The surface this binder covered was mostly helical, a stretch of hydrophobic side chains with charged and polar groups among and around them. It belongs to a DUF3303 domain-containing protein from Paenibacillaceae, and the sequence used may be just one domain of that protein.

Target: MSTIRGALHCCHGVFTKEQRVVYKNIWEELKTRRLDITELETGYQYHFPGDSETLRLVNEWVSMERKCCPFLTFTVIANNEDEPVLLQLTGNEEAKAFLRTDIESNIGMIINQS

Starting design, an 88-residue minibinder: QSEIDREVDRYLRELQRLLREEGLGHDISDSEYRQIRRVFYRLVRRYARSNGRARLILSRFIRAFIAKAIILLDARRRRRRRRRRRRR

Computed backbone of the complex, before any changes:
């Protein structure tokens, strides 16, 4: 089975319809909480508030996103609650280019959720 | 060029197949489809001169993009079906 077919089936079969709603809700909530996106040598770093609920959402998002994007490495940095939670998405040069394109294209702006 | 267009069409046919499998074929607008086509065209064109390894990574990018699009379309369909049920 080709990498494209296998990966699409995996993403398709990993999330139930109920889980897709959960994923969408977490993604939308994290976008509203996001403070900044900065560039790293091998990827991008997302900055979020440091409160416990935000950290819970970040971790839940990572647990889901890693199933769809196995070409990325996910690093969560959580200090005390007064400091931002940092989420690093990293990979090889092609993976970083994908992240830049994904950030710039913003599939959520293409597919209207209203 | 025609080779780029053929490759873009291949990815779009895969998107259309998956939309049909999920029953979402009527839930994507022509405008949304055209915007996705433009993203695929930009990606394929950017990597048109790349070797086979770079093209494997390209396919992974497009795969993730399609998966996210399906998630968003399905969520929107569920919301719109709830609205329609209040009329019945």
């Amino acid at each position: 089975m080709s990498t494209i077919r296998g990966a699409l089936h995996c993403c398709h079969g990993v999330f139930t319809k109920e889980q897709r709603v959960v994923y969408k809700n977490i993604w939308e909530e994290l976008k509203t909480r996001r403070l900044d996106i900065t560039e790293l040598e091998t990827g991008y770093q997302y900055h979020f508030p440091g409160d416990s609920e935000t950290l819970r959402l970040v971790n839940e998002w990572v647990s889901m996103e890693r199933k769809c994007c196995p070409f990325l490495t996910f690093t969560v940095i959580a200090n005390n609650e007064d400091e931002p939670v940092l989420l690093q998405l990293t990979g090889n040069e092609e993976a970083k280019a994908f992240l830049r394109t994904d950030i710039e294209s913003n599939i959520g702006m293409i597919i209207n959720q209203s | 060029q025609s080779e780029i267009d053929r490759e873009v069409d291949r990815y779009l046919r895969e998107l259309q197949r998956l939309l049909r499998e999920e029953g979402l074929g009527h839930d994507i607008s022509d405008s949304e489809y055209r915007q996705i086509r433009r993203v695929f065209y930009r990606l394929v064109r950017r990597y048109a001169r790349s070797n086979g390894r770079a093209r494997l990574i390209l396919s992974r990018f497009i795969r993730a993009f399609i998966a996210k699009a399906i998630i968003l379309l399905d969520a929107r369909r569920r919301r719109r079906r709830r609205r329609r049920r209040r009329r019945r």

The binder's third helix made most of the contacts, running from the target's Glu94 and Phe71 past His12 to Lys24 and Ile111. Its second helix lay along the target's Thr101, Ser105 and Ile110, and its first reached His12 and Arg20. All structures here were computed, so every effect on binding is a prediction and none was measured.

## Trial 1: Y47Q

The binder's Tyr47, in helix 2, only grazed the target's Ala97. Here Y47Q lowered predicted binding, and the starting design stayed. The variant could not be placed reliably on the target. So faint a contact hardly explains the loss, though the ring may have helped support the binder's own helices.

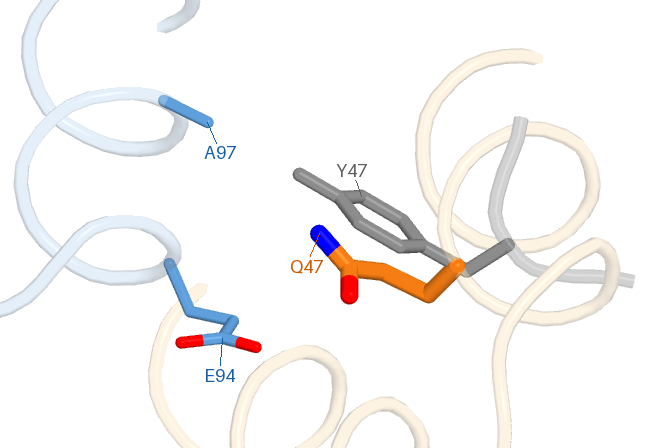
Y47Q laid onto the earlier design's pose near the target's Glu94 and Ala97, with the old side chain gray, the new one orange and target residues blue. These views use one predicted model apiece and draw its polar contacts as dashes; the discussion ignores those that don't recur across predictions.

## Trial 2: I57M

The binder was changed by I57M, at a helix 3 position that rested against the target's Glu94. What followed was a large gain in predicted binding, making this the best design so far.

Met57 reached the target's Phe71. Methionine is longer and more flexible than isoleucine, and probably fitted better against that aromatic ring. Helix 2 also gained contacts: the binder's Val39 met the target's Ser105, Leu43 met Phe98, and Tyr47 hydrogen-bonded to the backbone of Glu94.

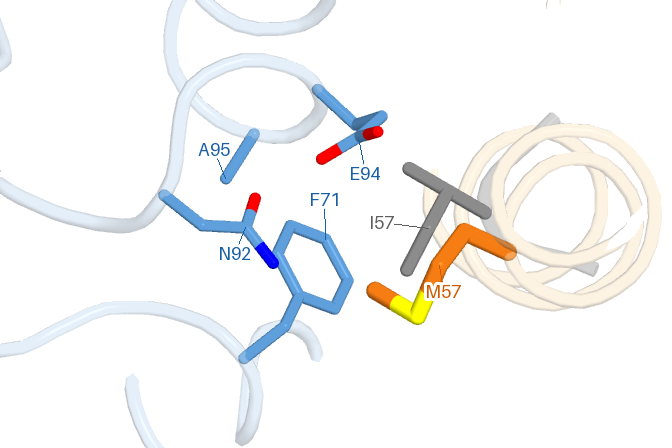
I57M with the target's Phe71, Asn92, Glu94 and Ala95.

## Trial 3: E22Q+F61Y

The binder's Glu22 hydrogen-bonded to the target's His12 and formed a salt bridge with Arg20, while its Phe61 sat among the target's Phe71, Glu94, Ala95 and Phe98. The modelled interaction of the E22Q+F61Y variant lost a great deal of strength against the best design so far, and both changes were dropped.

No trustworthy complex emerged. Glutamine lacks the charge for a salt bridge, and tyrosine brings a hydroxyl into a largely hydrophobic site, but this trial could not separate the two effects.

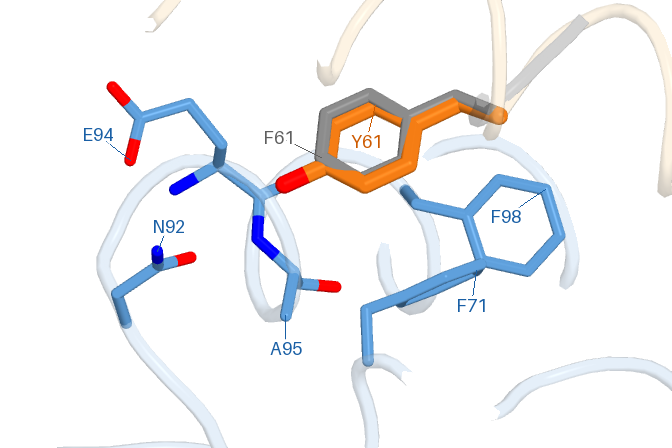
F61Y with the target's Phe71, Glu94, Ala95 and Phe98.

## Trial 4: F65I+I66Y

In helix 3, the binder's Phe65 leaned on the target's Ile107, and Ile66 had no lasting contact with the target. F65I+I66Y seemed to diminish predicted affinity sharply and was discarded. The binding position became uncertain. Losing the broad ring at 65 or crowding position 66 with a new one could each have been responsible.

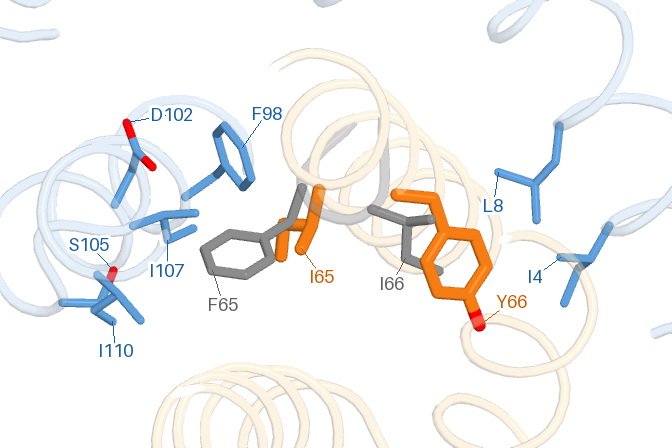
F65I+I66Y with the target's Leu8, Phe98, Asp102 and Ile107.

## Trial 5: S50F

The binder's Ser50 lay in a loop and made no consistent target contact. Here S50F lowered computed binding and was not kept.

Phe50 only brushed the target's Glu93 and Ala97, so the large ring probably buried little surface. The binder's Arg46 gained a hydrogen bond to the target's Thr101 but also came near Arg100, where like charges may have repelled.

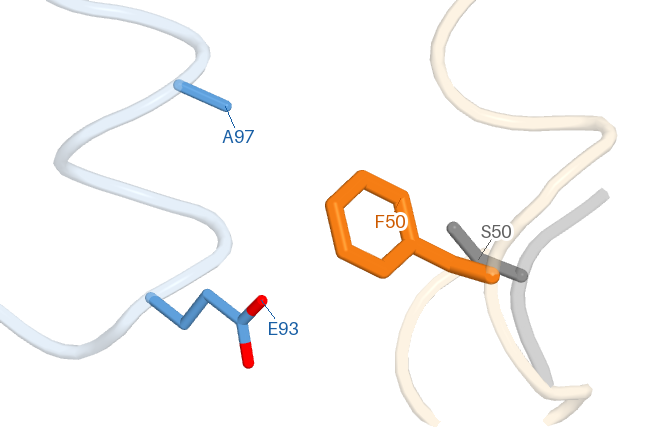
S50F with the target's Glu93 and Ala97.

## Trial 6: F61P

The binder was changed by F61P, replacing the ring that sat against the target's Phe71, Glu94, Ala95 and Phe98. The predicted result was severe impairment, and Phe61 stayed. The model found no dependable pose. Proline removes the aromatic surface and cannot donate a backbone hydrogen bond, so it probably also distorted helix 3.

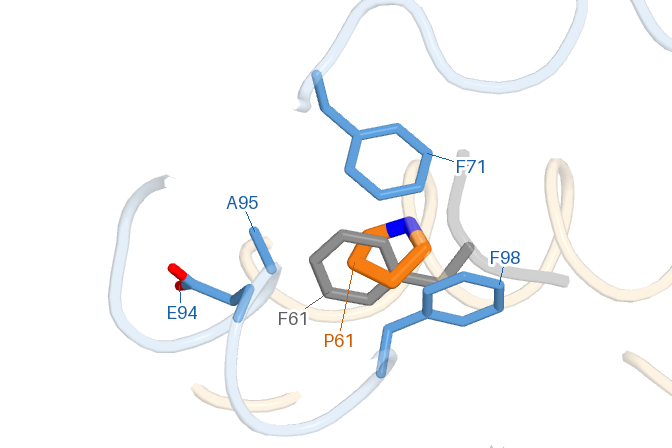
F61P with the target's Phe71, Glu94, Ala95 and Phe98.

## Trial 7: Y47M

By now the binder's Tyr47 lay against the target's Glu94 and hydrogen-bonded to the backbone at Glu94 and Phe98. The Y47M variant's predicted interaction was far weaker than that of the best design so far, which stood.

Met47 had no stable hold on the target. The binder's Leu43 also lost the target's Phe98, and its Lys68 lost Trp27 and the salt bridge to Asp102. With glutamine and methionine both faring worse, this position appeared to need tyrosine's bulky, rigid side chain.

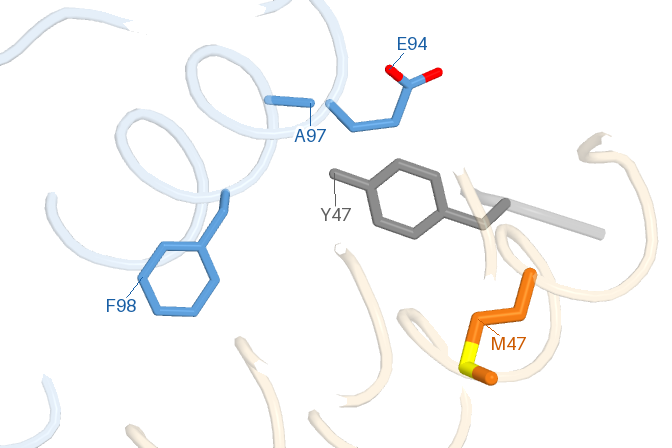
Y47M with the target's Glu94, Ala97 and Phe98.

## Trial 8: R80Y

The binder's Arg80, late in helix 3, just skimmed the target's terminal Ser114. R80Y seemed to leave predicted affinity about intact and was not adopted.

Tyr80 found no regular partner, as might be expected at the fringe of an interface. Elsewhere, the binder's Glu22 lost its hydrogen bond to the target's His12, and its Lys68 and Leu72 left Trp27, with no evident cost.

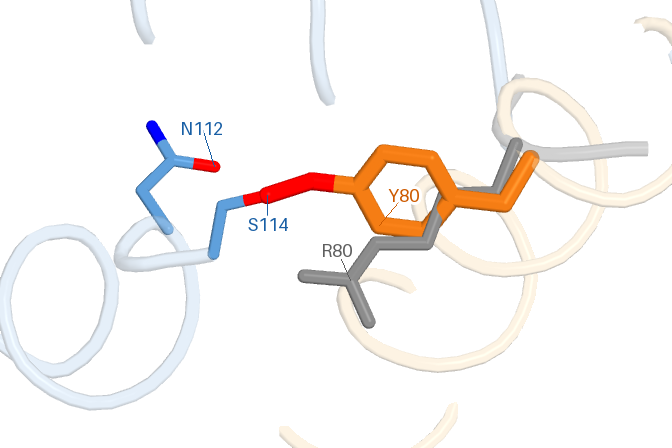
R80Y with the target's Asn112 and Ser114.

## Trial 9: R79E

The binder's Arg79 sat close to the target's Lys24, positive beside positive. Here R79E raised predicted binding, and the variant became the best design so far.

Glu79 made only a glancing contact with the target's Val21 and formed no salt bridge. The likely benefit was relief of repulsion, since the binder's arginine-rich end faced a positive part of the target.

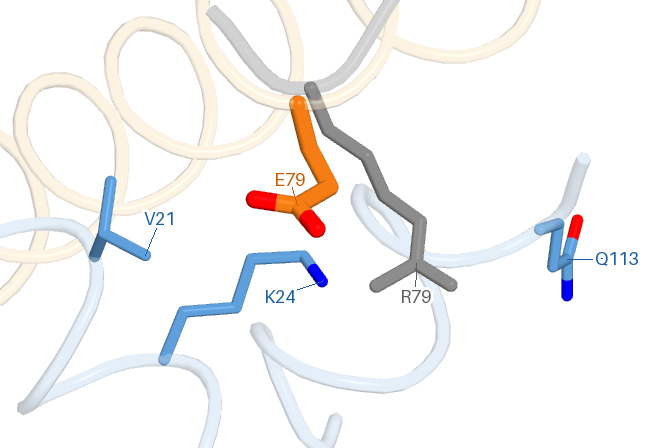
R79E with the target's Val21, Lys24 and Gln113.

## Trial 10: F61S+L72V

The binder was changed by F61S+L72V. Its Phe61 had occupied the patch around the target's Phe71 and Phe98, and its Leu72 had nestled among the target's Tyr23, Lys24, Ile107 and Ile111. What followed was a steep fall in computed binding, so neither change was kept.

Ser61 retained only the target's Phe98, and Val72 only Ile111. The binder's Ala64 picked up Phe98, but its Leu43 lost that residue and its Glu32 lost Ile111. Both smaller side chains probably left hydrophobic space unfilled, though their shares of the loss are unknown.

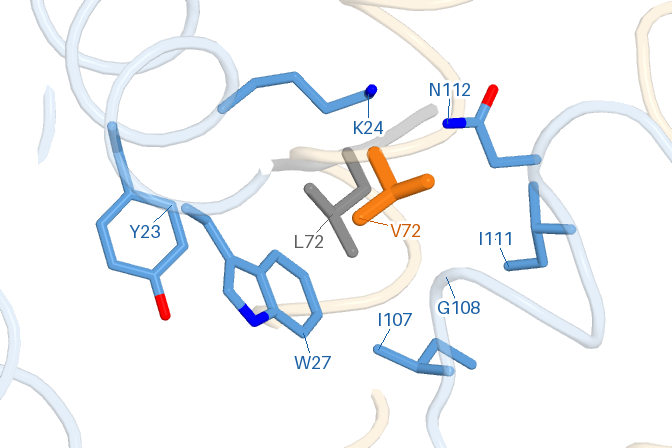
L72V with the target's Tyr23, Lys24, Ile107 and Ile111.

## Trial 11: A54Y

The binder's Ala54, early in helix 3, touched the target's Glu94. The A54Y variant roughly kept the modelled strength of the best design so far, and alanine stayed.

Tyr54 both lay against the target's Glu94 and hydrogen-bonded to it. A hydrogen bond at the edge of an interface competes with water, which may be why it added nothing overall.

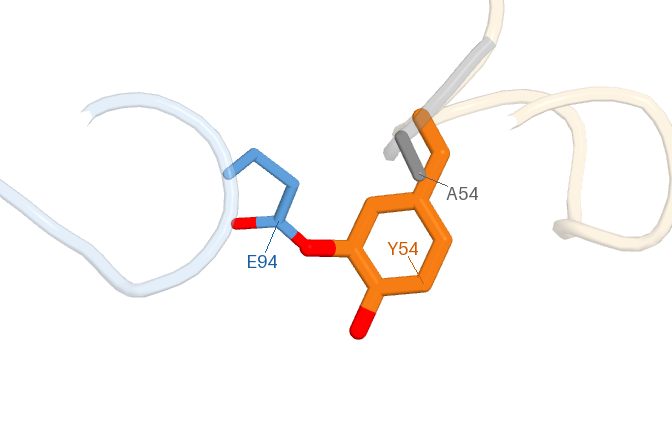
A54Y with the target's Glu94.

## Trial 12: E22R+R53Y

The binder's Glu22 touched the target's His12 and paired with Arg20, while its Arg53 grazed the target's Asn92. E22R+R53Y seemed to diminish predicted affinity greatly and was set aside.

Arg22 scarcely reached the target's His12, and Tyr53 still only grazed Asn92. The binder shifted, and its Glu32 lost the target's Ile111. Putting a positive charge opposite Arg20 is a plausible cause, although R53Y may have contributed.

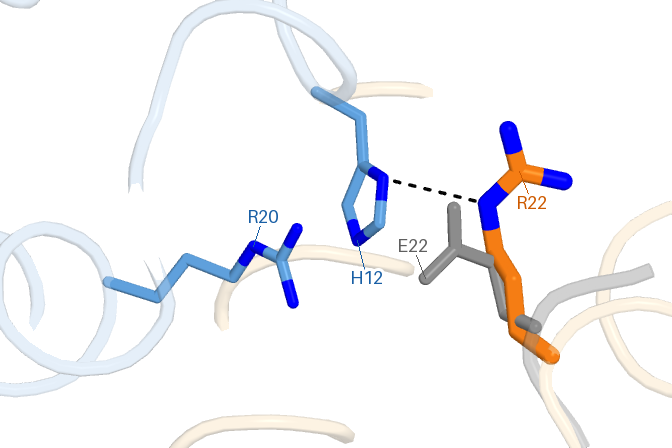
E22R with the target's His12 and Arg20.

## Trial 13: I70H

The binder's Ile70, in helix 3, pressed against the target's His12. Here I70H lowered predicted binding heavily and was rejected. No convincing placement was found. A flat, polar imidazole may have been a poor substitute for a branched hydrocarbon in this space.

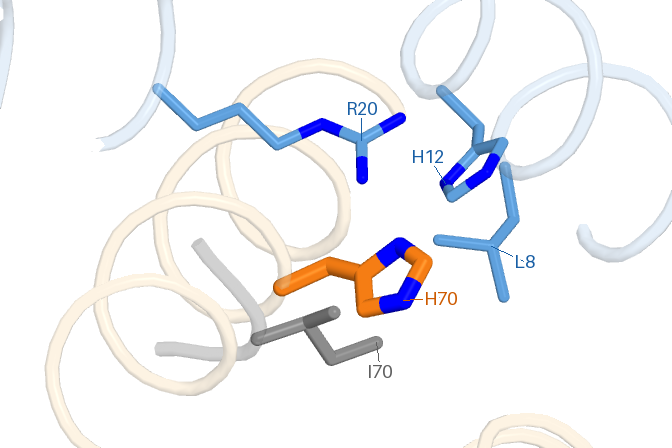
I70H with the target's Leu8, His12 and Arg20.

## Trial 14: I70E

The binder was changed by I70E, at the same position against the target's His12. Predicted binding suffered badly, and Ile70 remained. The pose was again unresolved, even though the target's Arg20 was nearby as a possible charge partner. Together, the two replacements suggested that this spot needed a nonpolar side chain.

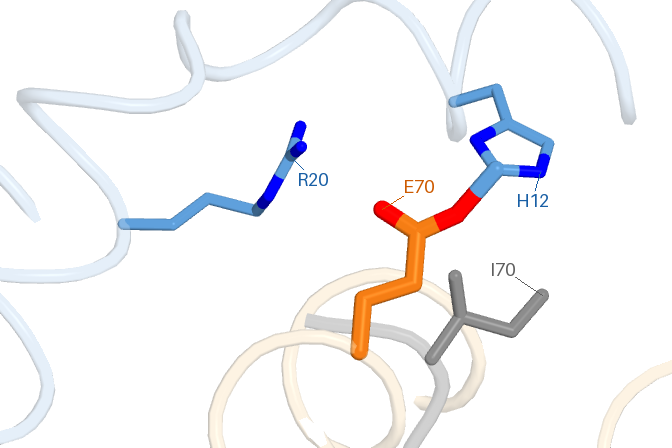
I70E with the target's His12 and Arg20.

## Trial 15: I36V+A75R

The binder's Ile36, in helix 2, contacted the target's Ile107, and its Ala75 fitted against the target's Val21 and Lys24. The I36V+A75R variant lost much of its computed strength against the best design so far and went no further.

The model could not settle on a complex. Valine shortens a hydrophobic contact, while arginine adds bulk and positive charge beside the target's Lys24. Either could have done the damage.

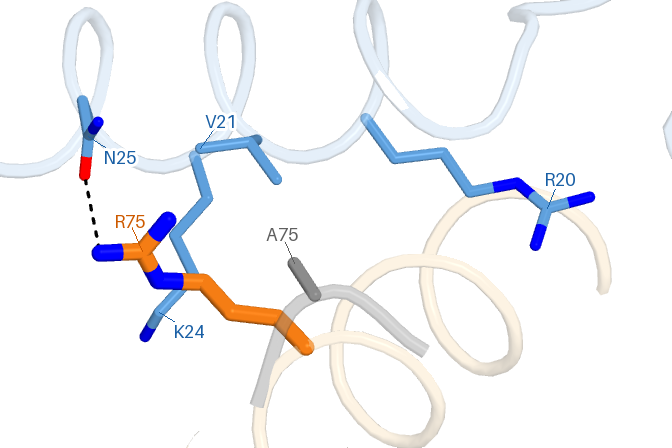
A75R with the target's Arg20, Val21, Lys24 and Asn25.

## Trial 16: R42P

The binder's Arg42, within helix 2, hydrogen-bonded to the target's Ser105. R42P seemed to cut predicted affinity by a wide margin, so arginine was retained.

Pro42 made no sustained contact, and losses spread along the helix: the binder's Glu32 left the target's Ile111, Leu43 left Phe98, and Tyr47 lost its hydrogen bond to the Glu94 backbone. New contacts from the binder's Leu18 and Phe65 did not compensate. The pattern suggested that proline had disturbed the whole helix.

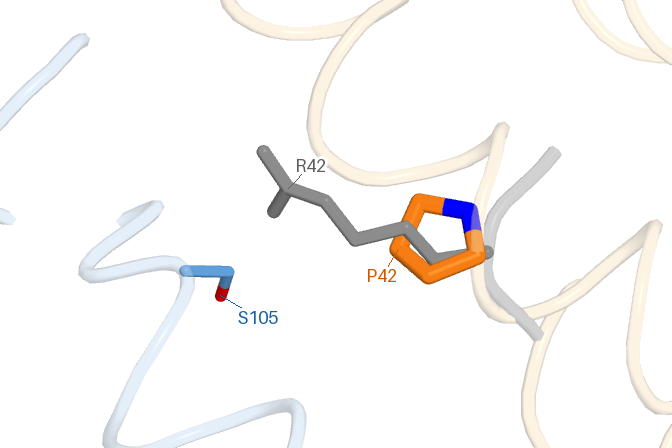
R42P with the target's Ser105.

## Trial 17: K68S

The binder's Lys68 formed salt bridges with the target's Glu65 and Asp102 and lay against its Cys68. Here K68S lowered modelled binding drastically and was dropped. The variant had no reliable bound position. Serine is short and uncharged, so it presumably left those acidic groups without their partner.

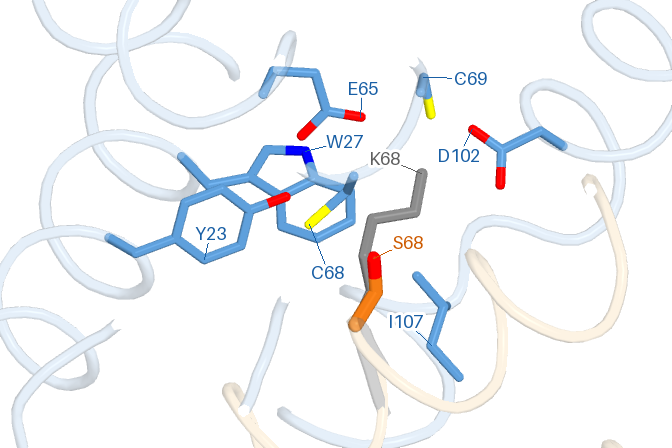
K68S laid onto the earlier design's pose, with the target's Glu65, Cys68 and Asp102.

## Trial 18: F61Y+A67S

The binder was changed by F61Y+A67S. Its Phe61 had been in contact with the target's Phe71, Glu94, Ala95 and Phe98, and its Ala67 with the target's Cys11. What followed for predicted binding was enhancement, giving a new best design so far.

Tyr61 kept the target's Phe71 and Phe98 and added a hydrogen bond to Asp102, while Ser67 touched and hydrogen-bonded to the target's His12. The binder's Ile36 gained the target's Ile110 and Met57 gained Glu94, while Tyr47 traded its hydrogen bond to the Glu94 backbone for contact with Phe98.

Each new hydroxyl found a partner, so neither change can take sole credit. Tyrosine could evidently be accommodated at 61, which points suspicion at E22Q in trial 3, although the designs also differed at 67 and 79.

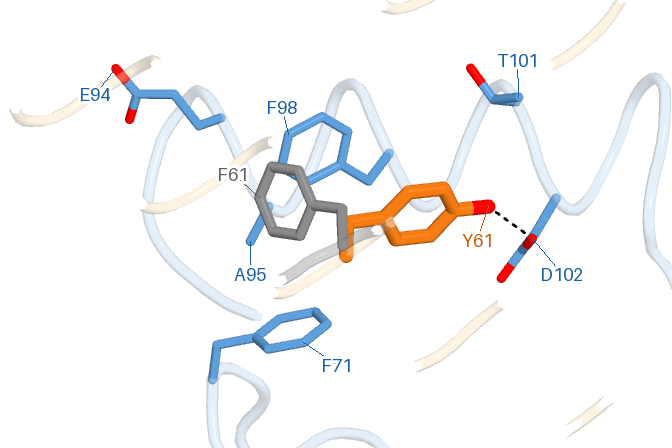
F61Y with the target's Phe71, Phe98 and Asp102.

## Trial 19: L72M

The binder's Leu72 sat among the target's Tyr23, Lys24, Ile107 and Ile111. The L72M variant's predicted interaction held about level with the best design so far, and leucine was kept. Met72 lost the target's Ile107 but preserved the other contacts, suggesting that a hydrophobic side chain of similar size filled the site adequately.

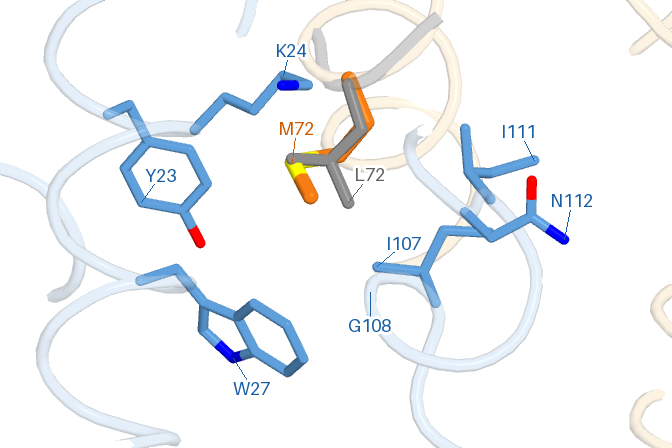
L72M with the target's Tyr23, Lys24, Ile107 and Ile111.

## What this target wants

The best design overall came from trial 18 and carried I57M+F61Y+A67S+R79E. Its predicted binding was far better than the starting design's, and its interface was modelled with confidence.

Final design: QSEIDREVDRYLRELQRLLREEGLGHDISDSEYRQIRRVFYRLVRRYARSNGRARLMLSRYIRAFISKAIILLDARRRERRRRRRRRR

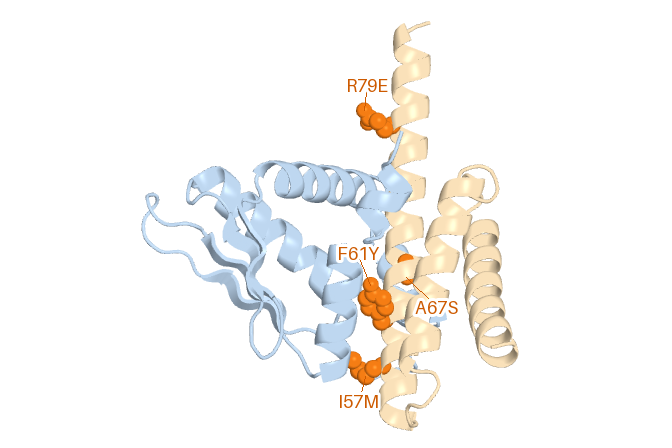
The final complex, with the target pale blue, the binder pale orange and the side chains that differ from the start as orange spheres.

The predictions favored covering the target's Phe71 and Phe98 with a flexible methionine at binder position 57 and aromatic rings at 47 and 61. Further along helix 3, they favored isoleucine at 70 against the target's His12, and leucine or methionine at 72 against Tyr23 and Ile111. The binder's Ile36 and Phe65 covered the target's Ile107, though neither was tested alone.

Among polar groups, the predictions favored Lys68 between the target's Glu65 and Asp102, and glutamate over arginine at 79, near the target's Lys24. Paired changes also supported keeping the binder's Glu22 opposite Arg20, and giving Tyr61 and Ser67 hydroxyls that reached the target's Asp102 and His12.

They disfavored proline within the contacting helices, polar residues at 70, smaller side chains at the main hydrophobic sites and positive charge facing the target's Arg20 or Lys24. Aromatic rings added at the margins, at binder positions 50, 54 and 80, brought no predicted gain.